# An antibody Fv against a Streptomyces phosphopantetheine-binding protein

The binder covered a surface of short helices and loops on a Streptomyces phosphopantetheine-binding protein, where acidic side chains lay beside a patch of leucine and alanine. All structures and outcomes here came from computer prediction, and none was confirmed by experiment.

Target: MSEPATNTAAHASAPLTRETLLTDIAEVLDEDPGNIGWDDDLLDVGLDSIRLMHLTVRWRAAGVDIALLDLATETTPGAWWDLIQAADGHRQEATTPPTP

Starting Fv: VH: DVQLQESGPSLVKPSQTLSLTCSVTGDSVRSSRWSWIRKFPGNRLEYMGYVSRRGNTFYNPSLKSRISITRDTSKNQYYLDLNSVTTEDTATYYCANYSGKYWGQGTLVTVSA VL: DIVLTQSPATLSVTPGNSVSLSCRASQSVSLKLHWYQQKSHESPRLLIKFARLLESGIPSRFSGSGSGTDFTLSINSVETEDFGMYFCQQRAQLPLTFGGGTKLEIK

In silico complex, binder last:
């Protein structure tokens, strides 16, 4: 008797965390998340307009209301996290405070 | 933690070049974007420009022909050169990271005969 | 360049009262506006990121609101350590620009 599938429901709007932010960025850049620093300029790590568009589409599907152009003028993971937290579209109660 | 410290002359004569150094500790100059900002008498702040992680620069168009920002990654320092100064360049000069989280203490540079 | 107009130029307040400082941009900057405090003989201190986000280590009596062209920094129950200059900075367009400042002084 096999167990039924345990994937009963994936959150369509699972909250974005610091760790999932870095994982999503690393995935788009084909990098290890441990190689991406919070204050690294992502343009220097290989971010381009196509990869940025893919990230914004993914995050918009997760309920993050952020414009592509807002991310393009601040290109560090830290600035992106802050900008997303400031926007109303992904304001969820965080279980972990922001890194100082 | 990240600390920035400006150094250089406090008095420069008109028509000369103002040269300042920012020493960075707790982070690599190569890993971030680094800015120069100045504050004039009367509390007006002006963003002067930055040097990026890749060594690319941005200069405020108001200063473009006179300003140069460079870095030396082996010394973990970046620099401001402002050519052909006048008394209107008298200000407190700050180095800062691009996000504005970390600032040096500021150095007053007076341009006077 | 994007011009930021801060008002009032000077605001006198008795400690314990609440105040609001205004910053108006000449064109939309979305949420890309920072607030700084600068006390005499100190460097600027980042208070609010992206119009609304309190910087780590800043007291919760500080808050920011607005988007687009109209922004407000609020200080609930002003303390004696809060007196000094306050500057807004837009980050939507290079060169980054600052407002002319609001001086918060004791009444």
């Amino acid at each position: 008797m096999s167990e039924p599938a345990t994937n009963t429901a994936a959150h369509a709007s699972a909250p974005l965390t610091r760790e999932t932010l870095l994982t999503d960025i690393a995935e788009v850049l084909d990098e290890d998340p441990g190689n991406i620093g919070w204050d690294d300029d992502l343009l220097d790590v290989g971010l381009d307009s196509i990869r940025l568009m893919h990230l914004t589409v993914r995050w918009r599907a997760a309920g993050v209301d952020i414009a592509l152009l807002d991310l393009a003028t601040e290109t560090t993971p830290g600035a992106w996290w802050d900008l997303i937290q400031a926007a109303d579209g992904h304001r969820q109660e965080a279980t972990t405070p922001p890194t100082p | 933690d990240v600390q920035l410290q400006e150094s250089g002359p406090s008095l420069v004569k008109p028509s000369q070049t103002l040269s300042l150094t920012c020493s960075v500790t707790g982070d690599s100059v190569r890993s971030s974007r680094w800015s120069w900002i100045r504050k004039f008498p009367g509390n007006r702040l002006e963003y002067m420009g930055y040097v990026s992680r890749r060594g690319n620069t941005f200069y405020n168009p108001s200063l473009k022909s006179r300003i140069s920002i460079t870095r030396d990654t082996s010394k973990n320092q970046y620099y401001l050169d402002l050519n052909s100064v006048t008394t209107e360049d008298t200000a407190t000069y700050y180095c800062a990271n691009y996000s504005g989280k970390y600032w040096g203490q500021g150095t007053l540079v007076t341009v006077s005969a | 360049d994007i011009v930021l107009t801060q008002s009032p130029a000077t605001l006198s307040v008795t400690p314990g009262n609440s105040v609001s400082l205004s910053c108006r941009a000449s064109q939309s900057v979305s949420l890309k506006l920072h607030w700084y405090q600068q006390k005499s003989h100190e460097s600027p201190r980042l208070l609010i990121k992206f119009a609304r986000l309190l910087e780590s280590g800043i007291p919760s009596r500080f808050s920011g609101s607005g988007s687009g062209t109209d922004f407000t920094l609020s200080i609930n129950s002003v303390e004696t350590e809060d007196f000094g200059m306050y500057f807004c900075q837009q980050r939507a367009q290079l060169p980054l620009t600052f407002g002319g400042g609001t001086k918060l002084e004791i009444k």

H: and L: mark the binder's heavy and light chains, each numbered sequentially; unprefixed residues are the target's. Each trial was compared with the current lead, initially the starting Fv.

## Trial 1: L:F50L, L:R91Q

L:Phe50, in CDR-L2, lay against Glu74, Ala79, Asp82 and Leu83, while L:Arg91, in CDR-L3, formed a salt bridge with Glu74. The variant ranked lower and had no reliable pose. Losing the broad ring, the charge or both may have been responsible.

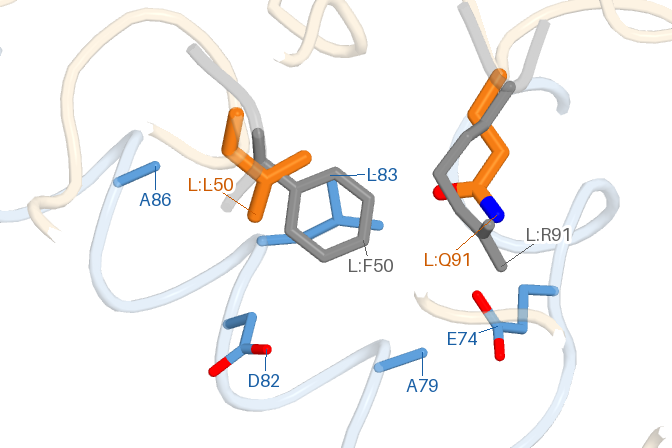
L:F50L and L:R91Q near Glu74 and Leu83, with old side chains gray, new ones orange and target residues blue. Each close-up shows one of several predicted models, with close polar atoms joined by dashes; the discussion ignores those that don't recur across predictions.

## Trial 2: H:S32G, H:R33F

In CDR-H1, H:Ser32 grazed Asp39, and H:Arg33 paired with Asp41 and hydrogen-bonded to Thr75. These edits were predicted to diminish binding. The placement became uncertain, perhaps because phenylalanine could supply neither polar interaction.

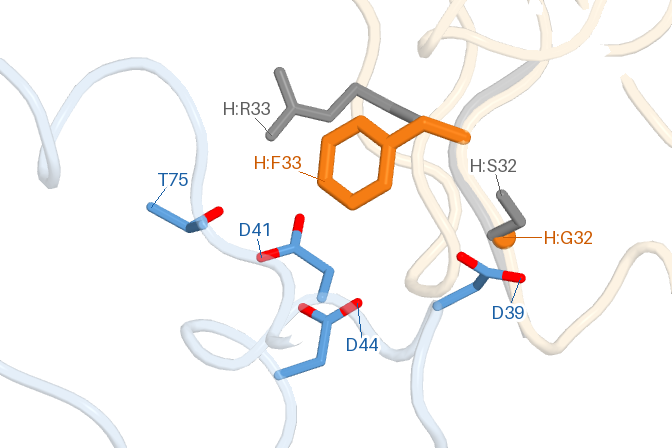
H:S32G and H:R33F, overlaid near Asp39, Asp41 and Thr75.

## Trial 3: H:R54K, L:F50Y, L:R91P

H:Arg54, in CDR-H2, hydrogen-bonded to Asp44 through its backbone; L:Phe50 and L:Arg91 both met Glu74. Affinity was expected to fall. No dependable pose emerged, though proline could not have kept the salt bridge.

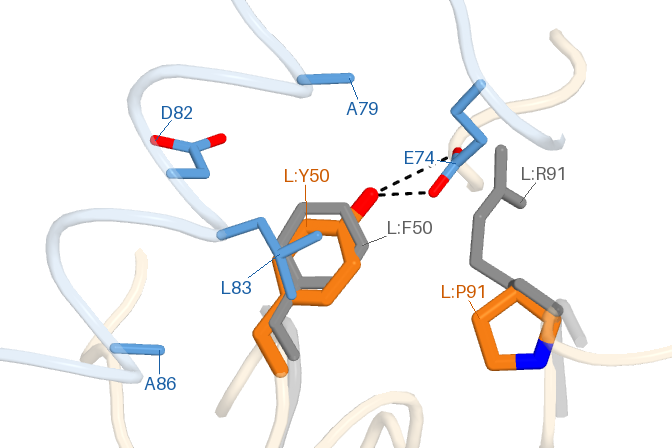
L:F50Y and L:R91P near Glu74, Ala79 and Leu83.

## Trial 4: L:S30T, L:L31F, L:K32S

Along CDR-L1, L:Ser30 hydrogen-bonded to Asp70, L:Leu31 rested on Ala86 and Ala87, and L:Lys32 bonded to Thr73 and the backbone of Leu69 and Asp70. The rewritten loop ranked lower, without a settled pose. Serine probably lacked lysine's reach.

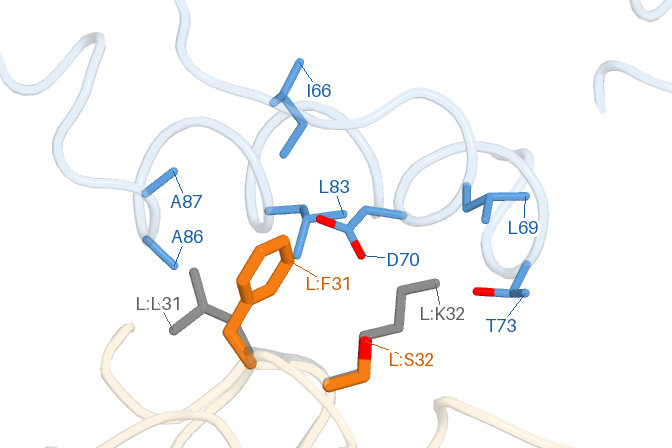
L:K32S and L:L31F, overlaid near Asp70, Thr73 and Ala87.

## Trial 5: H:R54G, L:K32S

H:Arg54 leaned on Asp44, and L:Lys32 reached Leu69, Asp70 and Thr73. Shortening both was predicted to be damaging. The model could not place the variant with confidence, plausibly because too little side chain remained against the target.

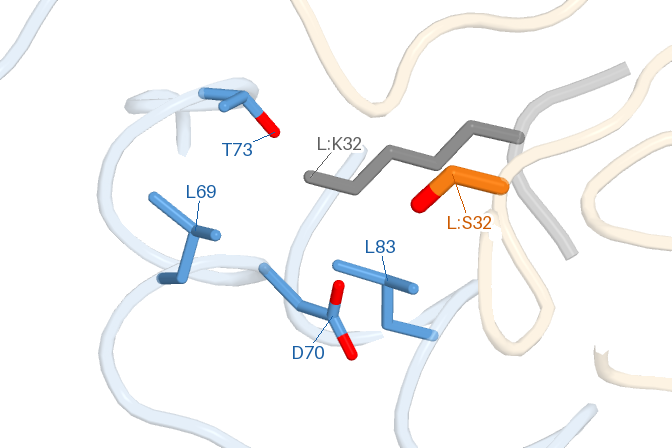
L:K32S near Leu69, Asp70 and Thr73.

## Trial 6: L:F50L, L:R52H, L:L53I

In CDR-L2, L:Phe50 covered Ala79 and Leu83, L:Arg52 brushed Ala86 and the target's Arg91, and L:Leu53 touched Asp82 and Gln85. This combination ranked lower and left the pose unresolved. Changed side-chain shapes may have fitted the helix less well.

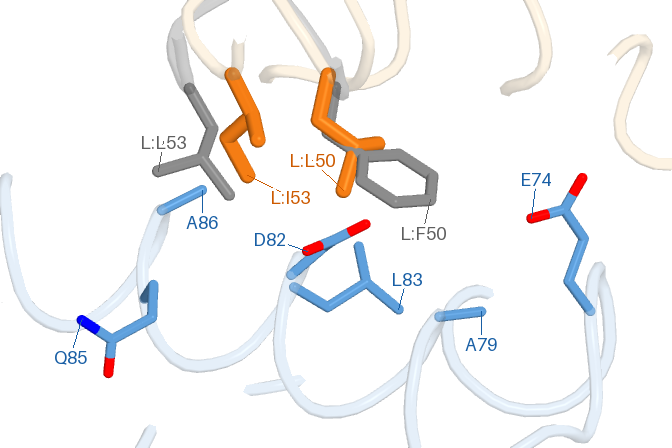
L:F50L and L:L53I near Asp82, Leu83 and Gln85.

## Trial 7: H:R54N, L:R52Q

H:Arg54 contacted Asp44, while L:Arg52 only skimmed Ala86 and the target's Arg91. The pair was predicted to boost binding greatly and became the current lead.

H:Asn54 kept the backbone hydrogen bond and added one to Asp44's own backbone, which suits a short amide. L:Gln52 settled against Ala86 and His90. L:Leu31 gained His90 and L:Leu53 gained Ala86, although L:Lys32 released Leu69. Closer fit at either site could explain the gain.

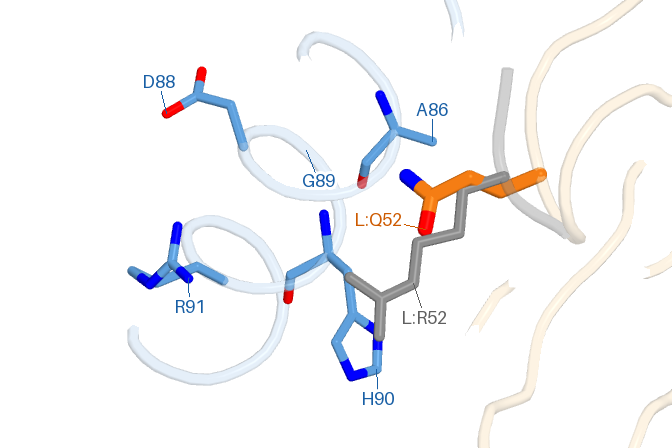
L:R52Q near Ala86, His90 and the target's Arg91.

## Trial 8: H:S32H, L:R91A

H:Ser32 now hydrogen-bonded to the backbone of Asp39, and L:Arg91 held Glu74 and Thr73. The variant ranked far lower, with no trustworthy pose. Alanine removed the charge, and histidine may have crowded the Asp39 loop.

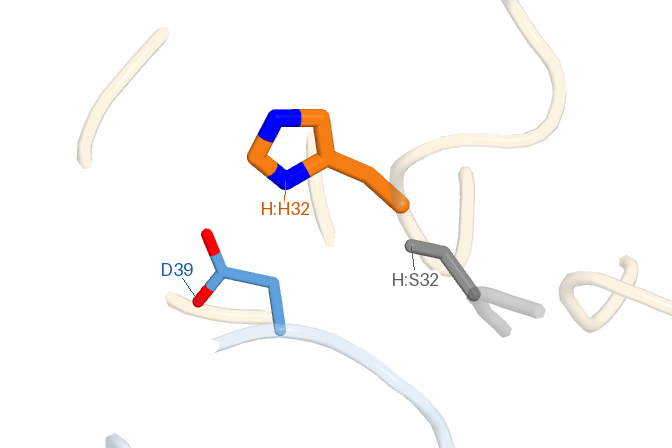
H:S32H beside Asp39.

## Trial 9: H:N54K, H:N56Y, L:F50V

H:Asn54 and H:Asn56 both hydrogen-bonded to Asp44, while L:Phe50 spanned Glu74 to Leu83. A steep drop in affinity was expected. No clear pose remained; larger residues may have disrupted the Asp44 bonds, and valine offered less surface than the ring.

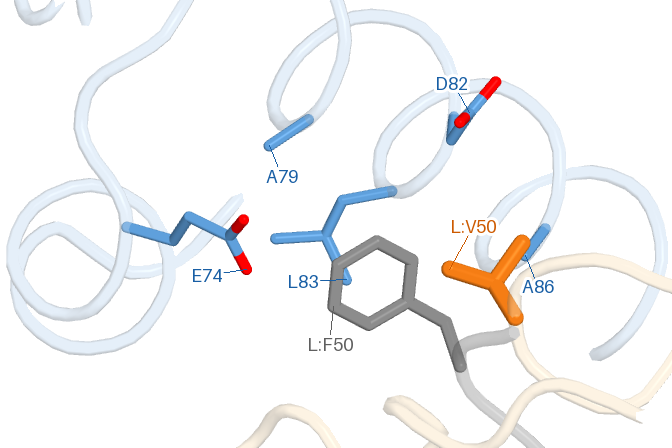
L:F50V near Ala79, Asp82 and Leu83.

## Trial 10: H:S52N, L:K32L, L:Q52R

H:Ser52 hydrogen-bonded to Asp44, L:Lys32 bonded to Asp70's backbone and Thr73 while touching Leu83, and L:Gln52 met Ala86 and His90. These edits were expected to enhance affinity and were carried forward.

The pose shifted. L:Leu32 nestled against Asp70, Thr73 and Leu83, suggesting that nonpolar bulk could replace lysine's bonds. The restored L:Arg52 bonded to Ala86's backbone. H:Asn52 had no steady contact, H:Asn54 traded its backbone-mediated bonds for a side-chain bond to Asp44, and H:Arg33 lost its salt bridge.

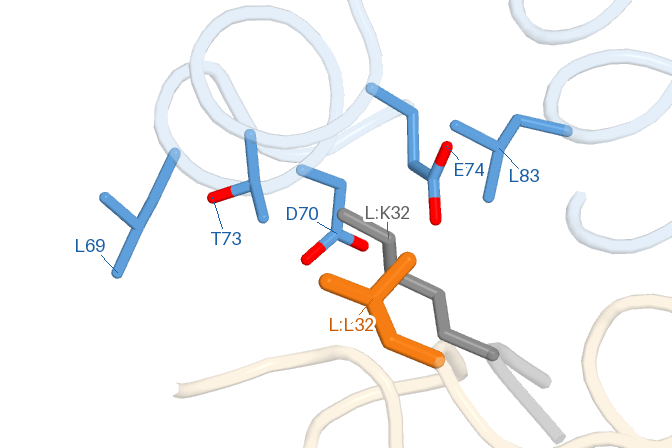
L:K32L near Asp70, Thr73 and Leu83.

## Trial 11: L:L31R, L:L54I, L:R91K

L:Leu31 sat on Ala86 and Ala87, L:Leu54 grazed Gln92, and L:Arg91 paired with Glu74. The set was predicted to be very damaging, and its pose was doubtful. Arginine may have suited the alanines poorly, or lysine lacked the geometry for Glu74.

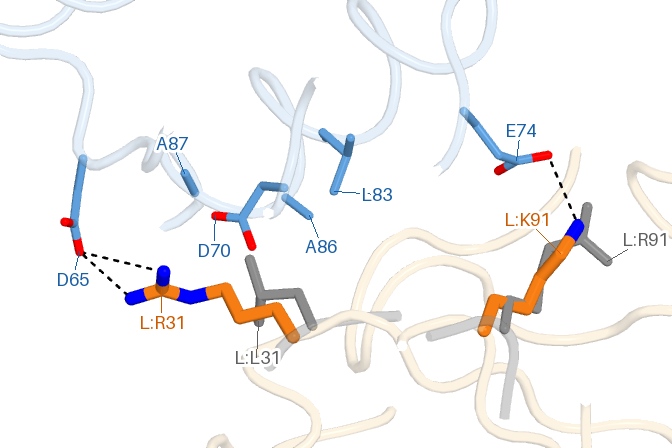
L:L31R and L:R91K near Glu74, Ala86 and Ala87.

## Trial 12: H:S31H, L:L31M

H:Ser31 lightly touched Asp39, and L:Leu31 covered Ala86 and Ala87. The edits were predicted to be tolerated, ranking about level, and were not kept.

In a shifted pose, H:His31 brushed Asp40, and L:Met31 reached Leu83 as well as both alanines, apparently preserving the nonpolar fit. New salt bridges, H:Arg53 to Asp40 and L:Arg52 to Glu93, brought no net gain.

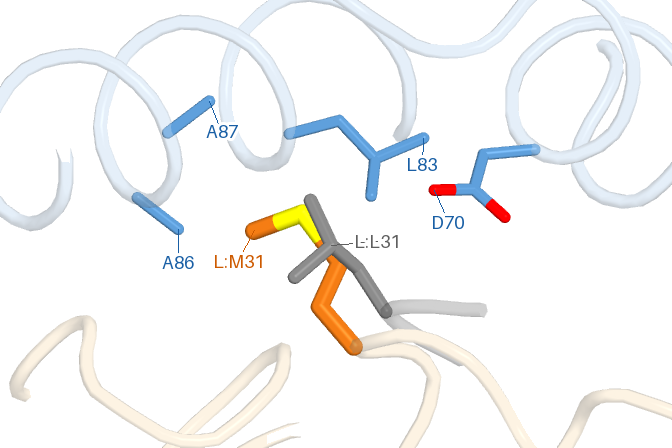
L:L31M near Leu83, Ala86 and Ala87.

## Trial 13: H:R53Y, H:Y102W, L:R91P

H:Arg53 skimmed Asp44, H:Tyr102 in CDR-H3 had no stable contact, and L:Arg91 bridged to Glu74. The ranking fell sharply. With no convincing pose to inspect, the lost charge at Glu74 was the likeliest suspect.

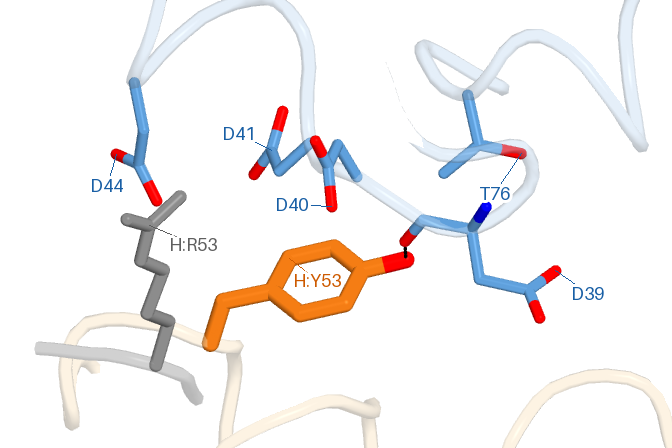
H:R53Y near Asp40, Asp41 and Asp44.

## Trial 14: H:Y98R, H:Y102K, L:L31Y

In CDR-H3, H:Tyr98 grazed Glu74 and H:Tyr102 made no lasting contact; L:Leu31 lay on the alanines. Binding was predicted to diminish greatly, and no firm pose was found. Added positive charge was not enough, and tyrosine may have been too bulky at L:31.

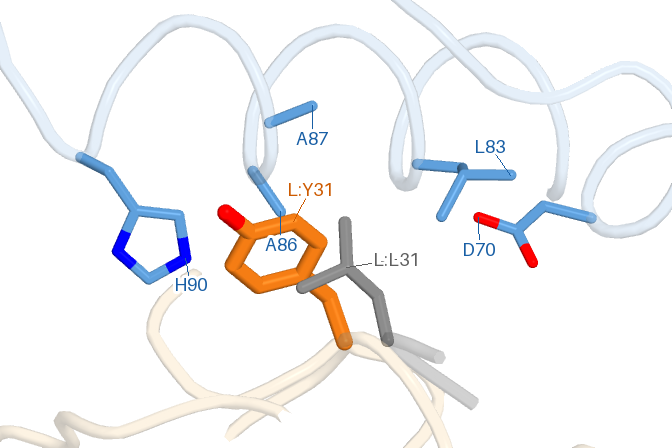
L:L31Y near Leu83, Ala86 and Ala87.

## Trial 15: H:R53Y, H:G100F, L:L31R

H:Arg53 was at the edge of Asp44, H:Gly100 had no regular partner, and L:Leu31 touched Ala86 and Ala87. This variant ranked lower.

Neither new aromatic engaged the target steadily. L:Arg31 left the alanines to hydrogen-bond with Asp65's backbone. The lost packing may have outweighed both H:Arg33's recovered salt bridge and L:Leu53's added contact with Ala86.

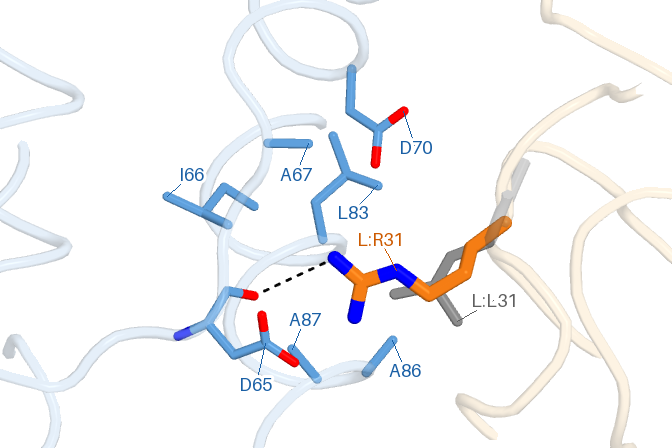
L:L31R near Asp65, Ala86 and Ala87.

## Trial 16: L:L31K, L:K49A, L:L53I

L:Leu31 met the alanines, the framework residue L:Lys49 paired with Asp82, and L:Leu53 touched Asp82, Gln85 and Gln92. The edits were expected to reduce affinity severely. The pose was unreliable, possibly because Asp82 lost its partner while a charge arrived beside the alanines.

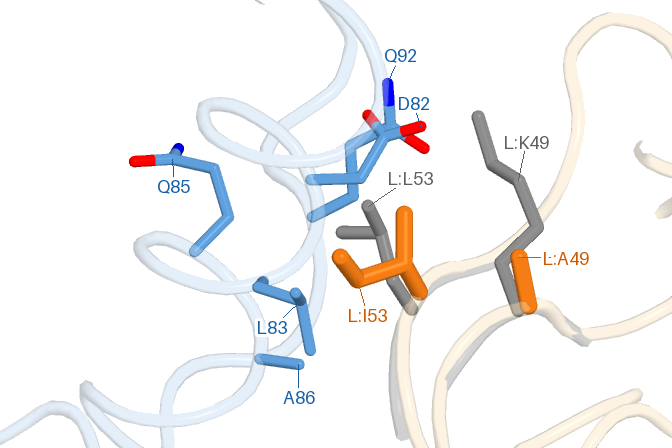
L:L53I and L:K49A, overlaid near Asp82 and Gln85.

## Trial 17: L:S30R, L:L54I, L:S56I

L:Ser30 hydrogen-bonded to Asp70, while L:Leu54 and L:Ser56 brushed Gln92. The combination was predicted to be advantageous and became the current lead.

L:Arg30 formed a salt bridge with Asp70 and lay against Leu69, plausibly using both its charged tip and its long stem. Neither isoleucine made steady contact. H:Arg33 regained Asp41, and L:Leu32 lost Asp70.

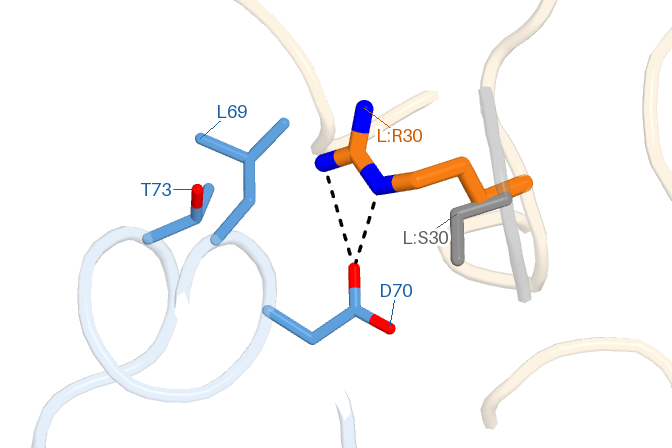
L:S30R near Leu69, Asp70 and Thr73.

## Trial 18: H:N52T, L:R30S

H:Asn52 just reached Asp44, and L:Arg30 engaged Leu69 and Asp70. The variant ranked far lower.

L:Ser30 kept only a hydrogen bond to Asp70, and H:Thr52 grazed Asp41 and Asp44. L:Leu32 swapped Thr73 for Asp70. New hydrogen bonds, H:Arg33 to Thr75 and H:Asn56 to Asp44, did not compensate. This supported a role for L:Arg30, though the second edit prevented certainty.

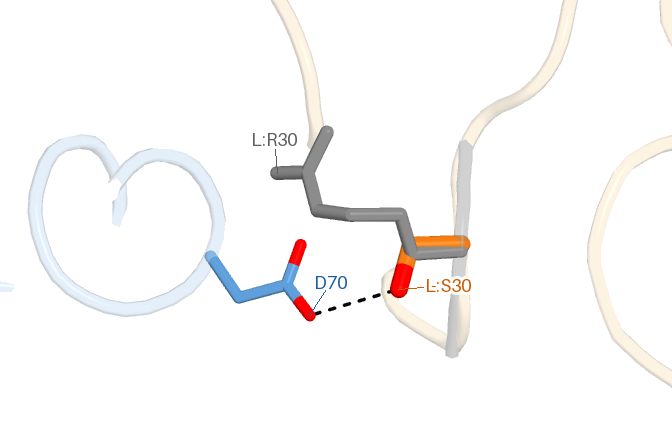
L:R30S beside Asp70, with the earlier binder overlaid on the new pose.

## The resulting design

The best design came from trial 17 and ranked far above the start, with a confidently predicted interface. It carried H:S52N, H:R54N, L:S30R, L:K32L, L:L54I and L:S56I.

Final Fv: VH: DVQLQESGPSLVKPSQTLSLTCSVTGDSVRSSRWSWIRKFPGNRLEYMGYVNRNGNTFYNPSLKSRISITRDTSKNQYYLDLNSVTTEDTATYYCANYSGKYWGQGTLVTVSA VL: DIVLTQSPATLSVTPGNSVSLSCRASQSVRLLLHWYQQKSHESPRLLIKFARLIEIGIPSRFSGSGSGTDFTLSINSVETEDFGMYFCQQRAQLPLTFGGGTKLEIK

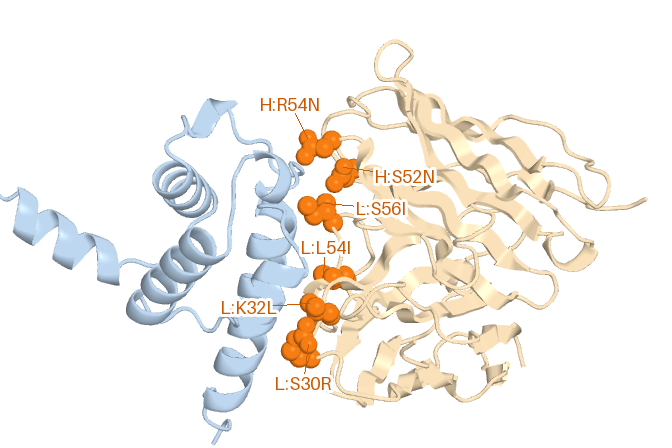
The final complex, with the target pale blue, the binder pale orange and side chains changed from the start as orange spheres.

## What this target wants

The predictions favored positive side chains placed against specific acids: L:Arg30 at Asp70, L:Lys49 at Asp82, L:Arg91 at Glu74 and H:Arg33 at Asp41. At Asp44 they favored a short amide, H:Asn54.

Between these they favored nonpolar packing: L:Phe50 over Ala79 and Leu83, L:Leu32 on Thr73 and Leu83, L:Leu53 along Asp82 and Gln85, and leucine or methionine at L:31 by Ala87.

Every trial changed several residues, so these preferences remained inferences. The changes to avoid, by these predictions, were replacing L:Phe50 or L:Arg91, even conservatively, shrinking L:32 to serine, putting lysine or glycine at H:54, and placing charged or aromatic residues at L:31.